An arginine in a loop just beyond a short helix marks this site, with a glutamate and a second arginine close by. The target is the molybdopterin synthase sulfur carrier subunit of an unclassified Chloroflexota bacterium, or possibly one domain of it, and the binder is an antibody Fv.

Target sequence: MIVHVRLHTTLRKETPQGVIDRLDLELEPGATVAEVLARLEIRPRGGSVLMAVNGKLVKGDHGLDDGDELRLVPSVSGG

Starting design: VH: EVQLVQSGAEVKKPGSSVKVSCKASGGTLSDYSINWVRQAPGQGLEWMGGISPYYGIANYAQKFQGRVTITADESTSTAYMELSSLRSEDTAVYFCARIDEDLFFALDIWGQGTMVTVSS VL: QSVLTQPPSASGTPGLRVTISCSGSSSNTEDMAMNWYQHLPGTAPKLLIHSNSNRPSGVPDRFSGSKSGTSASLAISGLQSEDEADYYCAAYDIIRNRFVFGGGTKLTVL

This is the structural model for those sequences.
């Protein structure tokens, strides 16, 4: 299945060819948001990551479907 | 400063399994992905699979799917690769290596290698 | 379905320059960062070049890498006898979640 990943702010990948802010990833059926984080080497260190699938906030164990749009946004601690 | 130290050489019979360990020192295993690469005599480097210890998620090369299991134990900073149903073609040197997230998936630190010999 | 193709062998003369090519066959190969590894018999592979052209600390500046589109090249200037080794290009195919090595190039220094 194909999932459309959108990377915001500091989660964007800087490469020799430029900044990558979107990727279309191939995933096995039943894959979760955590599997995308693992593949992208995104590990929250002193912060958190907001995850939205088709505009709805989810947790890392959320299962993904073909054609889903996954947005990953770093978050700051609430004040 | 980070070093990957692997378990010693093994001699195995066809049909058995081997489990190779890869211990990280000088760092925290969950900061890295650990990958396994082998080289059979006269052959090139061949990726077998890897693990993200932070998430506990492994991925495997299609060729080894069903025969390889890669795990990590955060409490001992050790990753493991187990290959089952061994054949003579599995005779090789097995390496563990880490990906540093700052190096765009480069394998920057390698273990010393573990020779596995499969013979009758 | 990325395949990295290298010539199986190359040769060079001490003091001169040699290049080793690496060609990708997948449409997403253009976006992948190419790495190069030196493998001396009896040792672990060593990272020579990461991110297409960057040398890690400790790698002599006579080793250089480049990438244009789906093609990458490792160049070794001032060739020395100790450069006789196997050389591998490699990349992580992030879309398909797999590490890809080229077939390797055996460099002979004559």
């Amino acid at each position: 299945m194909i999932v459309h990943v959108r990377l915001h702010t500091t989660l964007r990948k800087e490469t020799p060819q430029g900044v990558i802010d979107r990727l279309d990833l191939e995933l096995e059926p039943g894959a979760t948001v955590a599997e995308v984080l693992a593949r992208l080497e995104i590990r929250p260190r002193g912060g958190s990551v907001l995850m939205a699938v088709n505009g709805k906030l989810v947790k890392g164990d959320h299962g993904l479907d073909d054609g889903d749009e996954l947005r990953l946004v770093p978050s700051v601690s609430g004040g | 400063e980070v070093q990957l130290v692997q378990s010693g050489a093994e001699v195995k019979k066809p049909g058995s399994s081997v489990k190779v360990s890869c211990k990280a020192s000088g760092g925290t295993l969950s900061d890295y992905s650990i990958n396994w690469v082998r080289q059979a005599p006269g052959q090139g480097l061949e990726w077998m699979g890897g693990i993200s210890p932070y998430y506990g998620i492994a991925n495997y090369a299609q060729k080894f799917q069903g025969r390889v299991t890669i795990t990590a134990d955060e409490s001992t900073s050790t990753a493991y690769m187990e290959l089952s149903s061994l054949r003579s073609e599995d005779t090789a040197v097995y390496f563990c290596a880490r990906i540093d997230e700052d190096l765009f998936f480069a394998l920057d630190i390698w273990g010393q290698g573990t020779m596995v010999t499969v013979s009758s | 379905q990325s395949v990295l193709t290298q010539p199986p062998s190359a040769s060079g003369t001490p003091g001169l320059r040699v290049t080793i090519s690496c060609s990708g066959s997948s449409s997403n190969t253009e976006d992948m960062a190419m790495n190069w590894y030196q493998h001396l018999p009896g040792t672990a592979p060593k990272l020579l070049i990461h991110s297409n052209s960057n040398r890690p600390s400790g790698v002599p500046d006579r080793f250089s890498g480049s990438k244009s589109g789906t093609s990458a090249s490792l160049a070794i200037s001032g060739l020395q006898s100790e450069d006789e080794a196997d050389y591998y290009c490699a990349a992580y195919d992030i879309i398909r979640n797999r590490f890809v090595f080229g077939g390797g190039t055996k460099l002979t220094v004559l």

The structures and effects described here come from a prediction model, and real binding may differ. Numbering is sequential along each chain, with no antibody scheme applied. Each candidate is built from and compared with the working design, the best so far, and its mutations carry forward only if it ranks better.

## Candidate 1

Heavy-chain Y55P/light-chain I95L changes two contact residues. Tyr55 lies against target Leu37, Ala38 and Ile42 and hydrogen-bonds to the Ile42 backbone, while Ile95 makes backbone bonds to target Glu26 and Arg39. The candidate ranks far worse, with no reliable placement on the target. Proline cannot supply tyrosine's ring or hydroxyl, a plausible cause, though the leucine may contribute.

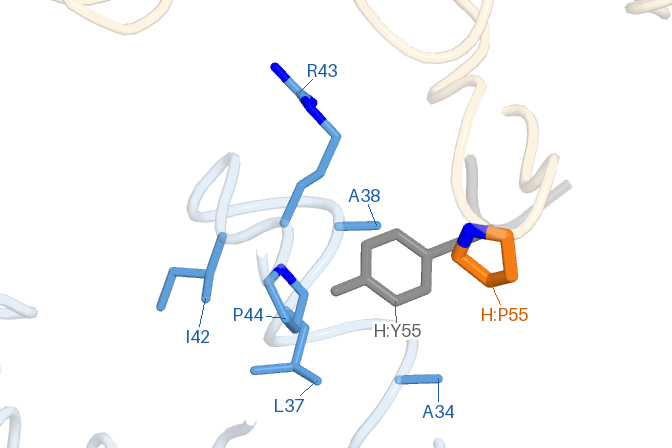
Heavy-chain Y55P, overlaid on the earlier pose near target Leu37, Ala38 and Ile42, with the old side chain gray, the new orange and target residues blue. Dashes in these pictures mark polar contacts in a single prediction; some don't hold up in repeat predictions, and the text doesn't count them.

## Candidate 2

In heavy-chain S52Y/light-chain N97M, the serine only grazes target Ala38 and Arg43, and the asparagine rests on target Arg39. This pair ranks far worse. The model cannot settle on a complex, so no contacts show which mutation is responsible.

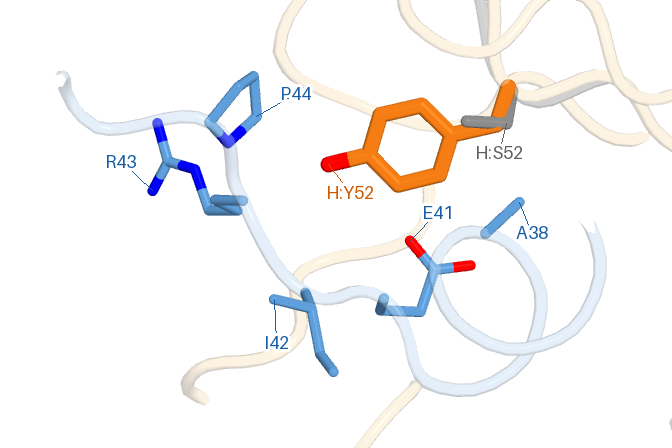
Heavy-chain S52Y beside target Ala38, Glu41 and Arg43.

## Candidate 3

Heavy-chain Y54Q/light-chain N97V replaces a ring lying on target Arg43 and Pro44, along with the asparagine against Arg39. Again the ranking is far worse and the docking uncertain. Glutamine may be a poor substitute for a flat aromatic surface, but its effect cannot be separated from valine's.

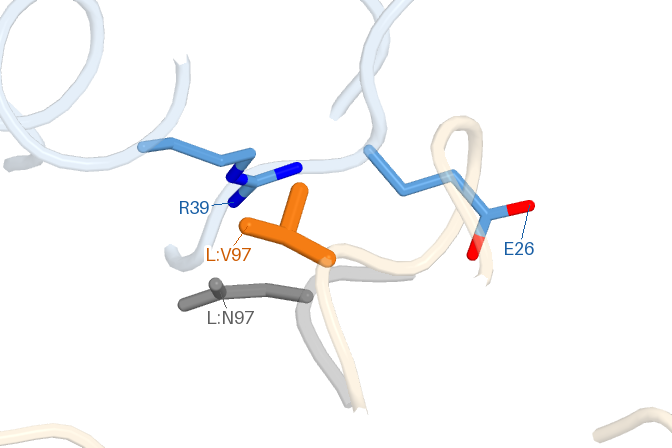
Light-chain N97V, overlaid on the earlier pose near target Glu26 and Arg39.

## Candidate 4

Heavy-chain Y55L/F104M removes the tyrosine at the end of the target helix and a phenylalanine touching target Thr15. The result ranks far worse, without a dependable binding mode. Leucine is hydrophobic but cannot hydrogen-bond to the target Ile42 backbone, which may matter more than the methionine does.

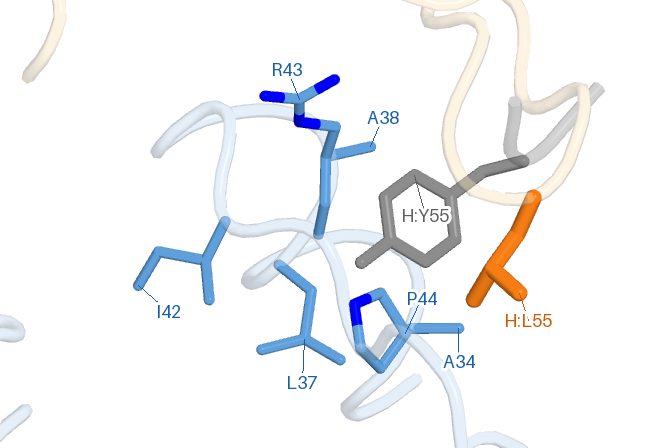
Heavy-chain Y55L near target Leu37, Ala38 and Ile42.

## Candidate 5

Heavy-chain I57Y comes with light-chain S51A/N97W. Ile57 covers target Ala34, Glu35 and Ala38, Ser51 brushes target Pro16, and Asn97 meets Arg39. Together they rank far worse, and no trustworthy complex emerges. Every mutation at light-chain 97 so far adds hydrophobic bulk, so crowding is possible, though none is tested alone.

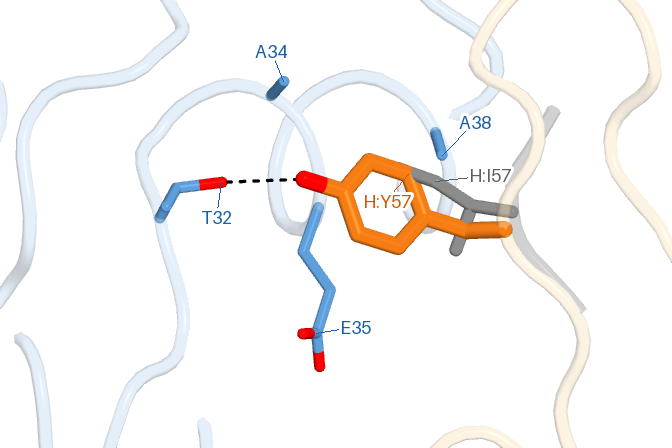
Heavy-chain I57Y beside target Ala34, Glu35 and Ala38.

## Candidate 6

Heavy-chain Y32F/S52N alters two marginal contacts: both residues skim target Arg43, and the serine also skims Ala38. The candidate ranks better and becomes the working design.

Asn52 now sits against target Ala38 and hydrogen-bonds to its backbone, while Phe32 stays peripheral. Heavy-chain Ser30 gains bonds to target Arg43 and Arg45, and Ser33 to Arg43, although Asp31 loses its backbone bond to Arg43. The amide's extra reach is the likelier source of the gain, but it is not isolated.

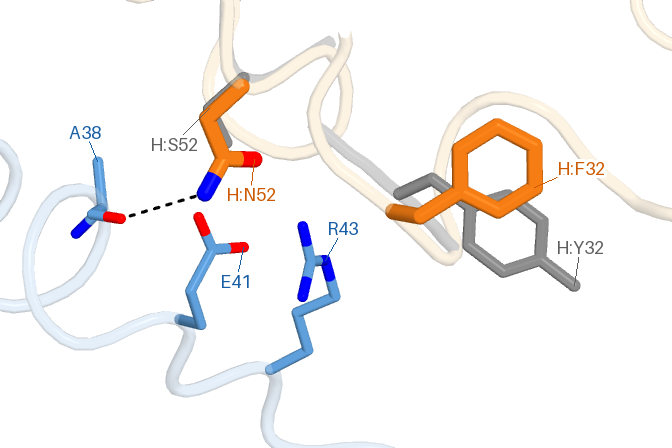
Heavy-chain S52N/Y32F with target Ala38, Glu41 and Arg43.

## Candidate 7

Heavy-chain S33H/I57M changes the serine bonded to target Glu41 and Arg43 and the isoleucine on the target helix. It ranks far worse. His33 keeps Glu41 but not Arg43, Met57 loses Ala38, and heavy-chain Glu101 gives up its salt bridge to Arg43, though Asp31 gains one. Both positions may suit compact side chains.

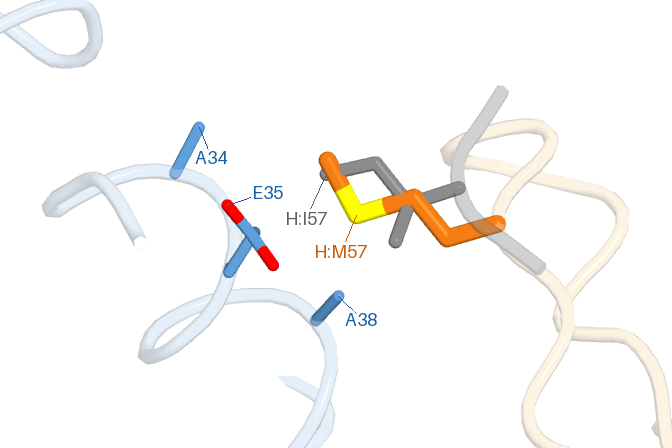
Heavy-chain I57M against target Ala34, Glu35 and Ala38.

## Candidate 8

Heavy-chain D31E/E101K joins light-chain E30N. Asp31 forms a salt bridge with target Arg45, Glu101 forms one with Arg43 while sitting near the like-charged Glu41, and Glu30 grazes target Gln17. The ranking is about the same.

Both bridges vanish, Lys101 leans on Glu41, and Asn30 makes no lasting contact. Relief of repulsion may offset the losses, or these exposed bridges may be worth little.

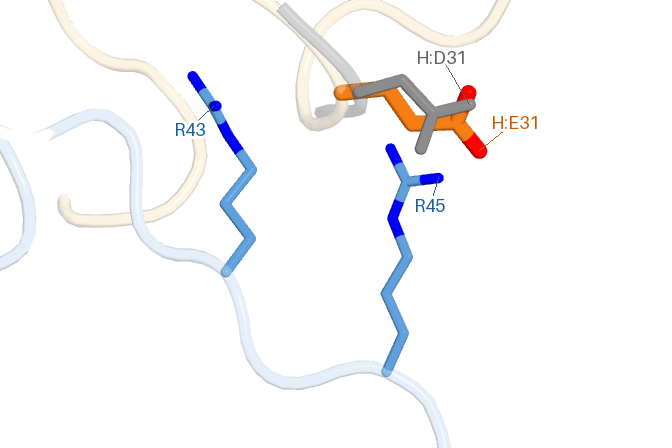
Heavy-chain D31E near target Arg43 and Arg45.

## Candidate 9

Heavy-chain S30R/light-chain I95P involves two residues that hydrogen-bond through their backbones, Ser30 to target Arg43 and Arg45, and Ile95 to target Glu26 and Arg39. The candidate ranks level with the working design. Pro95 retains both bonds and Arg30 keeps the one to Arg43, while heavy-chain Asp31 takes over at Arg45. Main-chain bonding probably explains the tolerance.

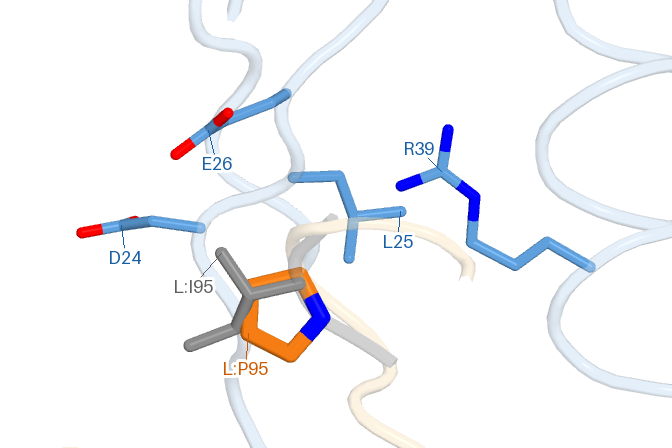
Light-chain I95P beside target Glu26 and Arg39.

## Candidate 10

Heavy-chain F32L/Y54L swaps two rings for leucines. Phe32 hardly reaches target Arg43, whereas Tyr54 spans Arg43 and Pro44. This one ranks worse. Leu54 keeps only Arg43, and heavy-chain Ser30 loses its bond to Arg45. As with glutamine earlier, the missing ring at 54 is a reasonable suspect.

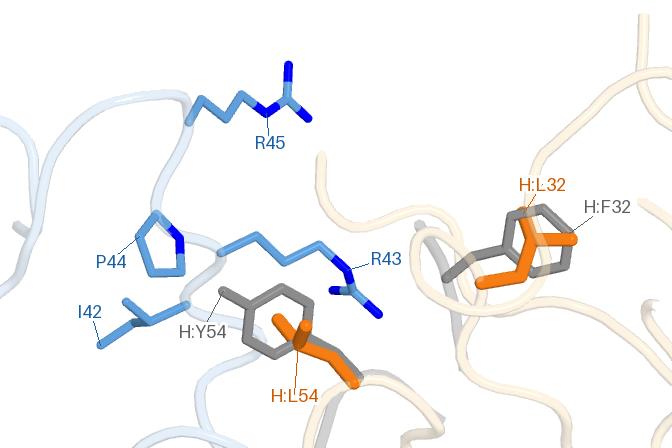
Heavy-chain Y54L/F32L near target Arg43, Pro44 and Arg45.

## Candidate 11

In heavy-chain I99L/light-chain N97G, the isoleucine is at the fringe of target Glu41 and the asparagine presses on Arg39. The pair ranks better, and both mutations enter the working design.

Leu99 remains marginal, Gly97 hardly meets Arg39, and heavy-chain Glu101 moves its salt bridge from target Arg43 to Lys13. Glycine may give the light-chain loop room or flexibility, consistent with the bulkier residues tried there, but the contacts offer no clear explanation.

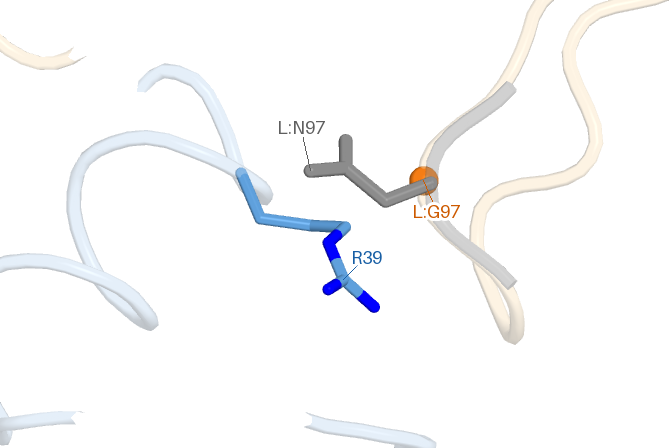
Light-chain N97G next to target Arg39.

## Candidate 12

Heavy-chain Y55I/E101Y replaces the tyrosine bonded to the target Ile42 backbone and the glutamate paired with Lys13. The combination ranks far worse.

Ile55 still covers target Leu37 and Ala38 but makes no hydrogen bond, and Tyr101 touches Lys13 and Glu41 without a salt bridge. Heavy-chain Asn52 also loses Ala38, and Ser33 loses Arg43. Every replacement of Tyr55 accompanies a steep drop, suggesting that hydrophobic contact alone is insufficient there.

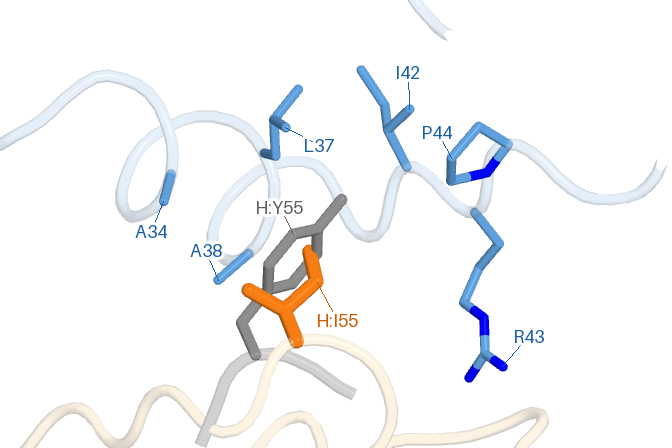
Heavy-chain Y55I near target Leu37, Ala38 and Ile42.

## Candidate 13

Heavy-chain S30A/F104G and light-chain A33G shrink three residues. Ser30 bonds to target Arg43 through its backbone, Phe104 lies across target Glu14, Thr15 and Pro16, and Ala33 touches Pro16. The candidate ranks better, so all three carry forward.

Ala30 keeps the backbone bond, Gly104 has no stable contact, and Gly33 only brushes Pro16. Light-chain Met32 now reaches Thr15. Less bulk may let this target loop settle more comfortably, though no single mutation can be credited.

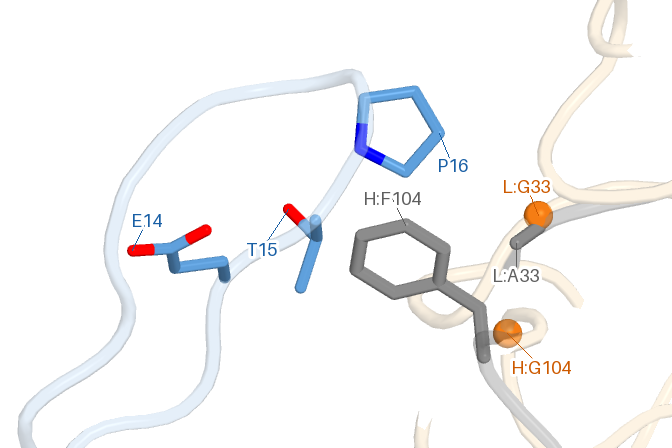
Heavy-chain F104G and light-chain A33G beside target Glu14, Thr15 and Pro16.

## Candidate 14

Light-chain Y92N/G97S changes two residues at the edge of target Arg39. It ranks worse than the working design. Asn92 drops out of contact, Ser97 presses on Arg39, and light-chain Ile94 loses target Leu23 and Leu40. Restoring a side chain at 97, or removing the ring at 92, may shift the loop.

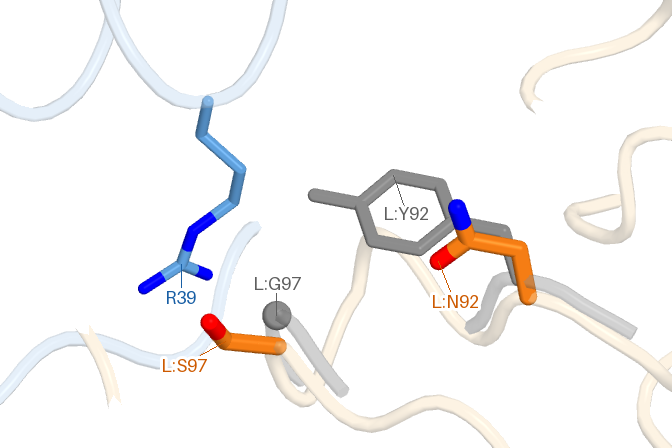
Light-chain G97S/Y92N around target Arg39.

## Candidate 15

Heavy-chain I57V accompanies light-chain D31Q/R98L. Ile57 covers target Ala34, Glu35 and Ala38, Asp31 skims target residues 15 to 17, and Arg98 makes no regular contact. The ranking hardly moves.

Val57 gives up Ala34 but keeps the other two, Gln31 finds target Ile20, and Leu98 stays clear of the target. A compact, branched side chain seems adequate on this helix face.

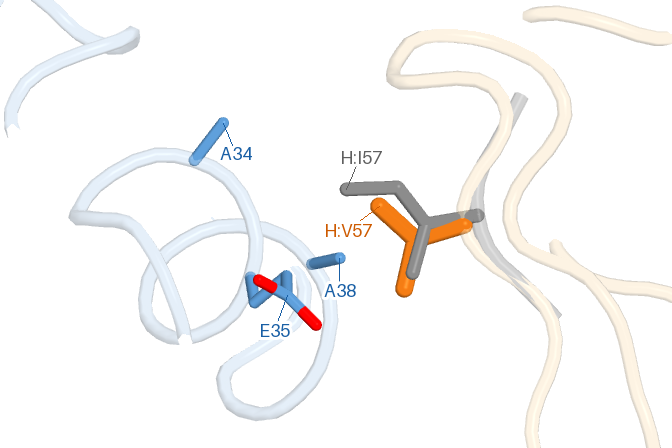
Heavy-chain I57V against target Ala34, Glu35 and Ala38.

## Candidate 16

Heavy-chain F32Y/N52Y is paired with light-chain S51I. Phe32 and Ser51 lightly touch target Arg43 and Pro16 respectively, and Asn52 bonds to the Ala38 backbone. This candidate ranks about the same.

Tyr52 spreads over target Ala38, Glu41 and Pro44, Tyr32 rests on Arg43, and Ile51 on Pro16. The added packing may compensate for lost hydrogen bonds to Ala38 and Arg43. Tyrosine can evidently fit at 52, so its size alone is unlikely to explain candidate 2.

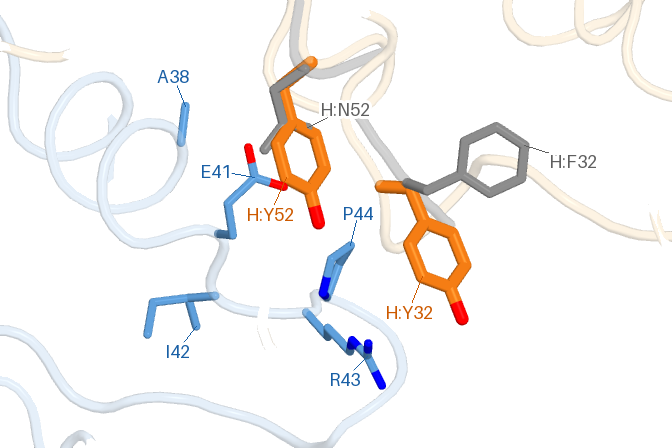
Heavy-chain N52Y/F32Y with target Ala38, Glu41, Arg43 and Pro44.

## Candidate 17

Heavy-chain N52D comes with light-chain G33S/I95T. Asn52 bonds to the target Ala38 backbone, Gly33 grazes Pro16, and Ile95 holds Glu26 and Arg39 through its main chain. The trio ranks far worse.

Thr95 keeps both bonds and Ser33 stays marginal. Asp52 gains a salt bridge to target Arg43, but loses the Ala38 bond and sits close to Glu41. Trading a hydrogen-bond donor for a negative charge beside a glutamate is the likeliest cause.

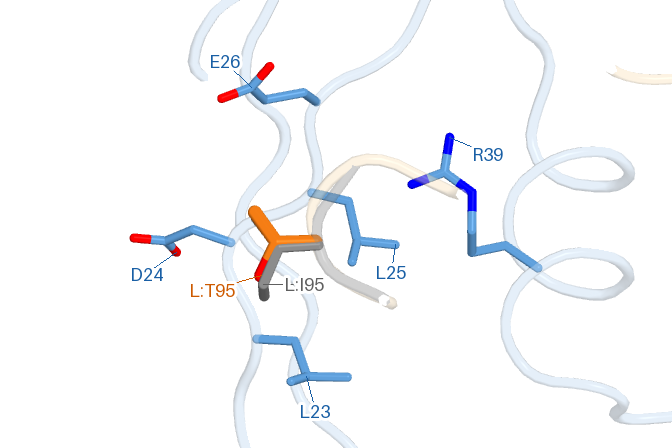
Light-chain I95T beside target Glu26 and Arg39.

## What the predictions favor

Candidate 13 is the best overall, ranking far better than the start with a confidently modelled interface. It carries heavy-chain S30A/Y32F/S52N/I99L/F104G and light-chain A33G/N97G.

Final design: VH: EVQLVQSGAEVKKPGSSVKVSCKASGGTLADFSINWVRQAPGQGLEWMGGINPYYGIANYAQKFQGRVTITADESTSTAYMELSSLRSEDTAVYFCARLDEDLGFALDIWGQGTMVTVSS VL: QSVLTQPPSASGTPGLRVTISCSGSSSNTEDMGMNWYQHLPGTAPKLLIHSNSNRPSGVPDRFSGSKSGTSASLAISGLQSEDEADYYCAAYDIIRGRFVFGGGTKLTVL

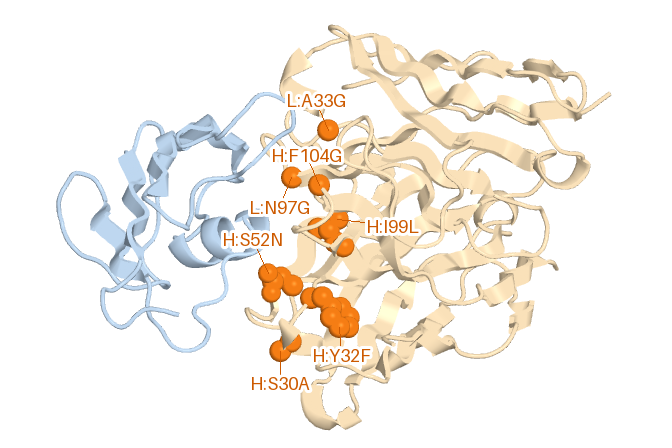
The final complex, with the target pale blue, the binder pale orange and side chains that differ from the start as orange spheres.

The predicted interface centers on target residues 34 to 45. In the heavy chain, the predictions favor Tyr55 to cover Leu37 and Ala38 and bond to the Ile42 backbone, and an aromatic ring at 54 over Arg43 and Pro44. They also favor isoleucine or valine at 57 on the helix and a small serine at 33 for Glu41 and Arg43. Position 52 suits a neutral asparagine that bonds to Ala38, with tyrosine tolerated in one setting.

In the light chain, Ile94 covers target Leu23, Arg39 and Leu40, the backbone at 95 holds Glu26 and Arg39, and Arg96 pairs with Glu26. Glycine is favored at light-chain 97, and at light-chain 33 and heavy-chain 104, which face the target's Thr15–Pro16 loop.

Because the mutations come in groups, these preferences are inferences. The predictions argue against replacing either heavy-chain tyrosine at 54 or 55, enlarging heavy-chain 33 or 57, adding bulk at light-chain 97, or placing an acid at heavy-chain 52 beside target Glu41.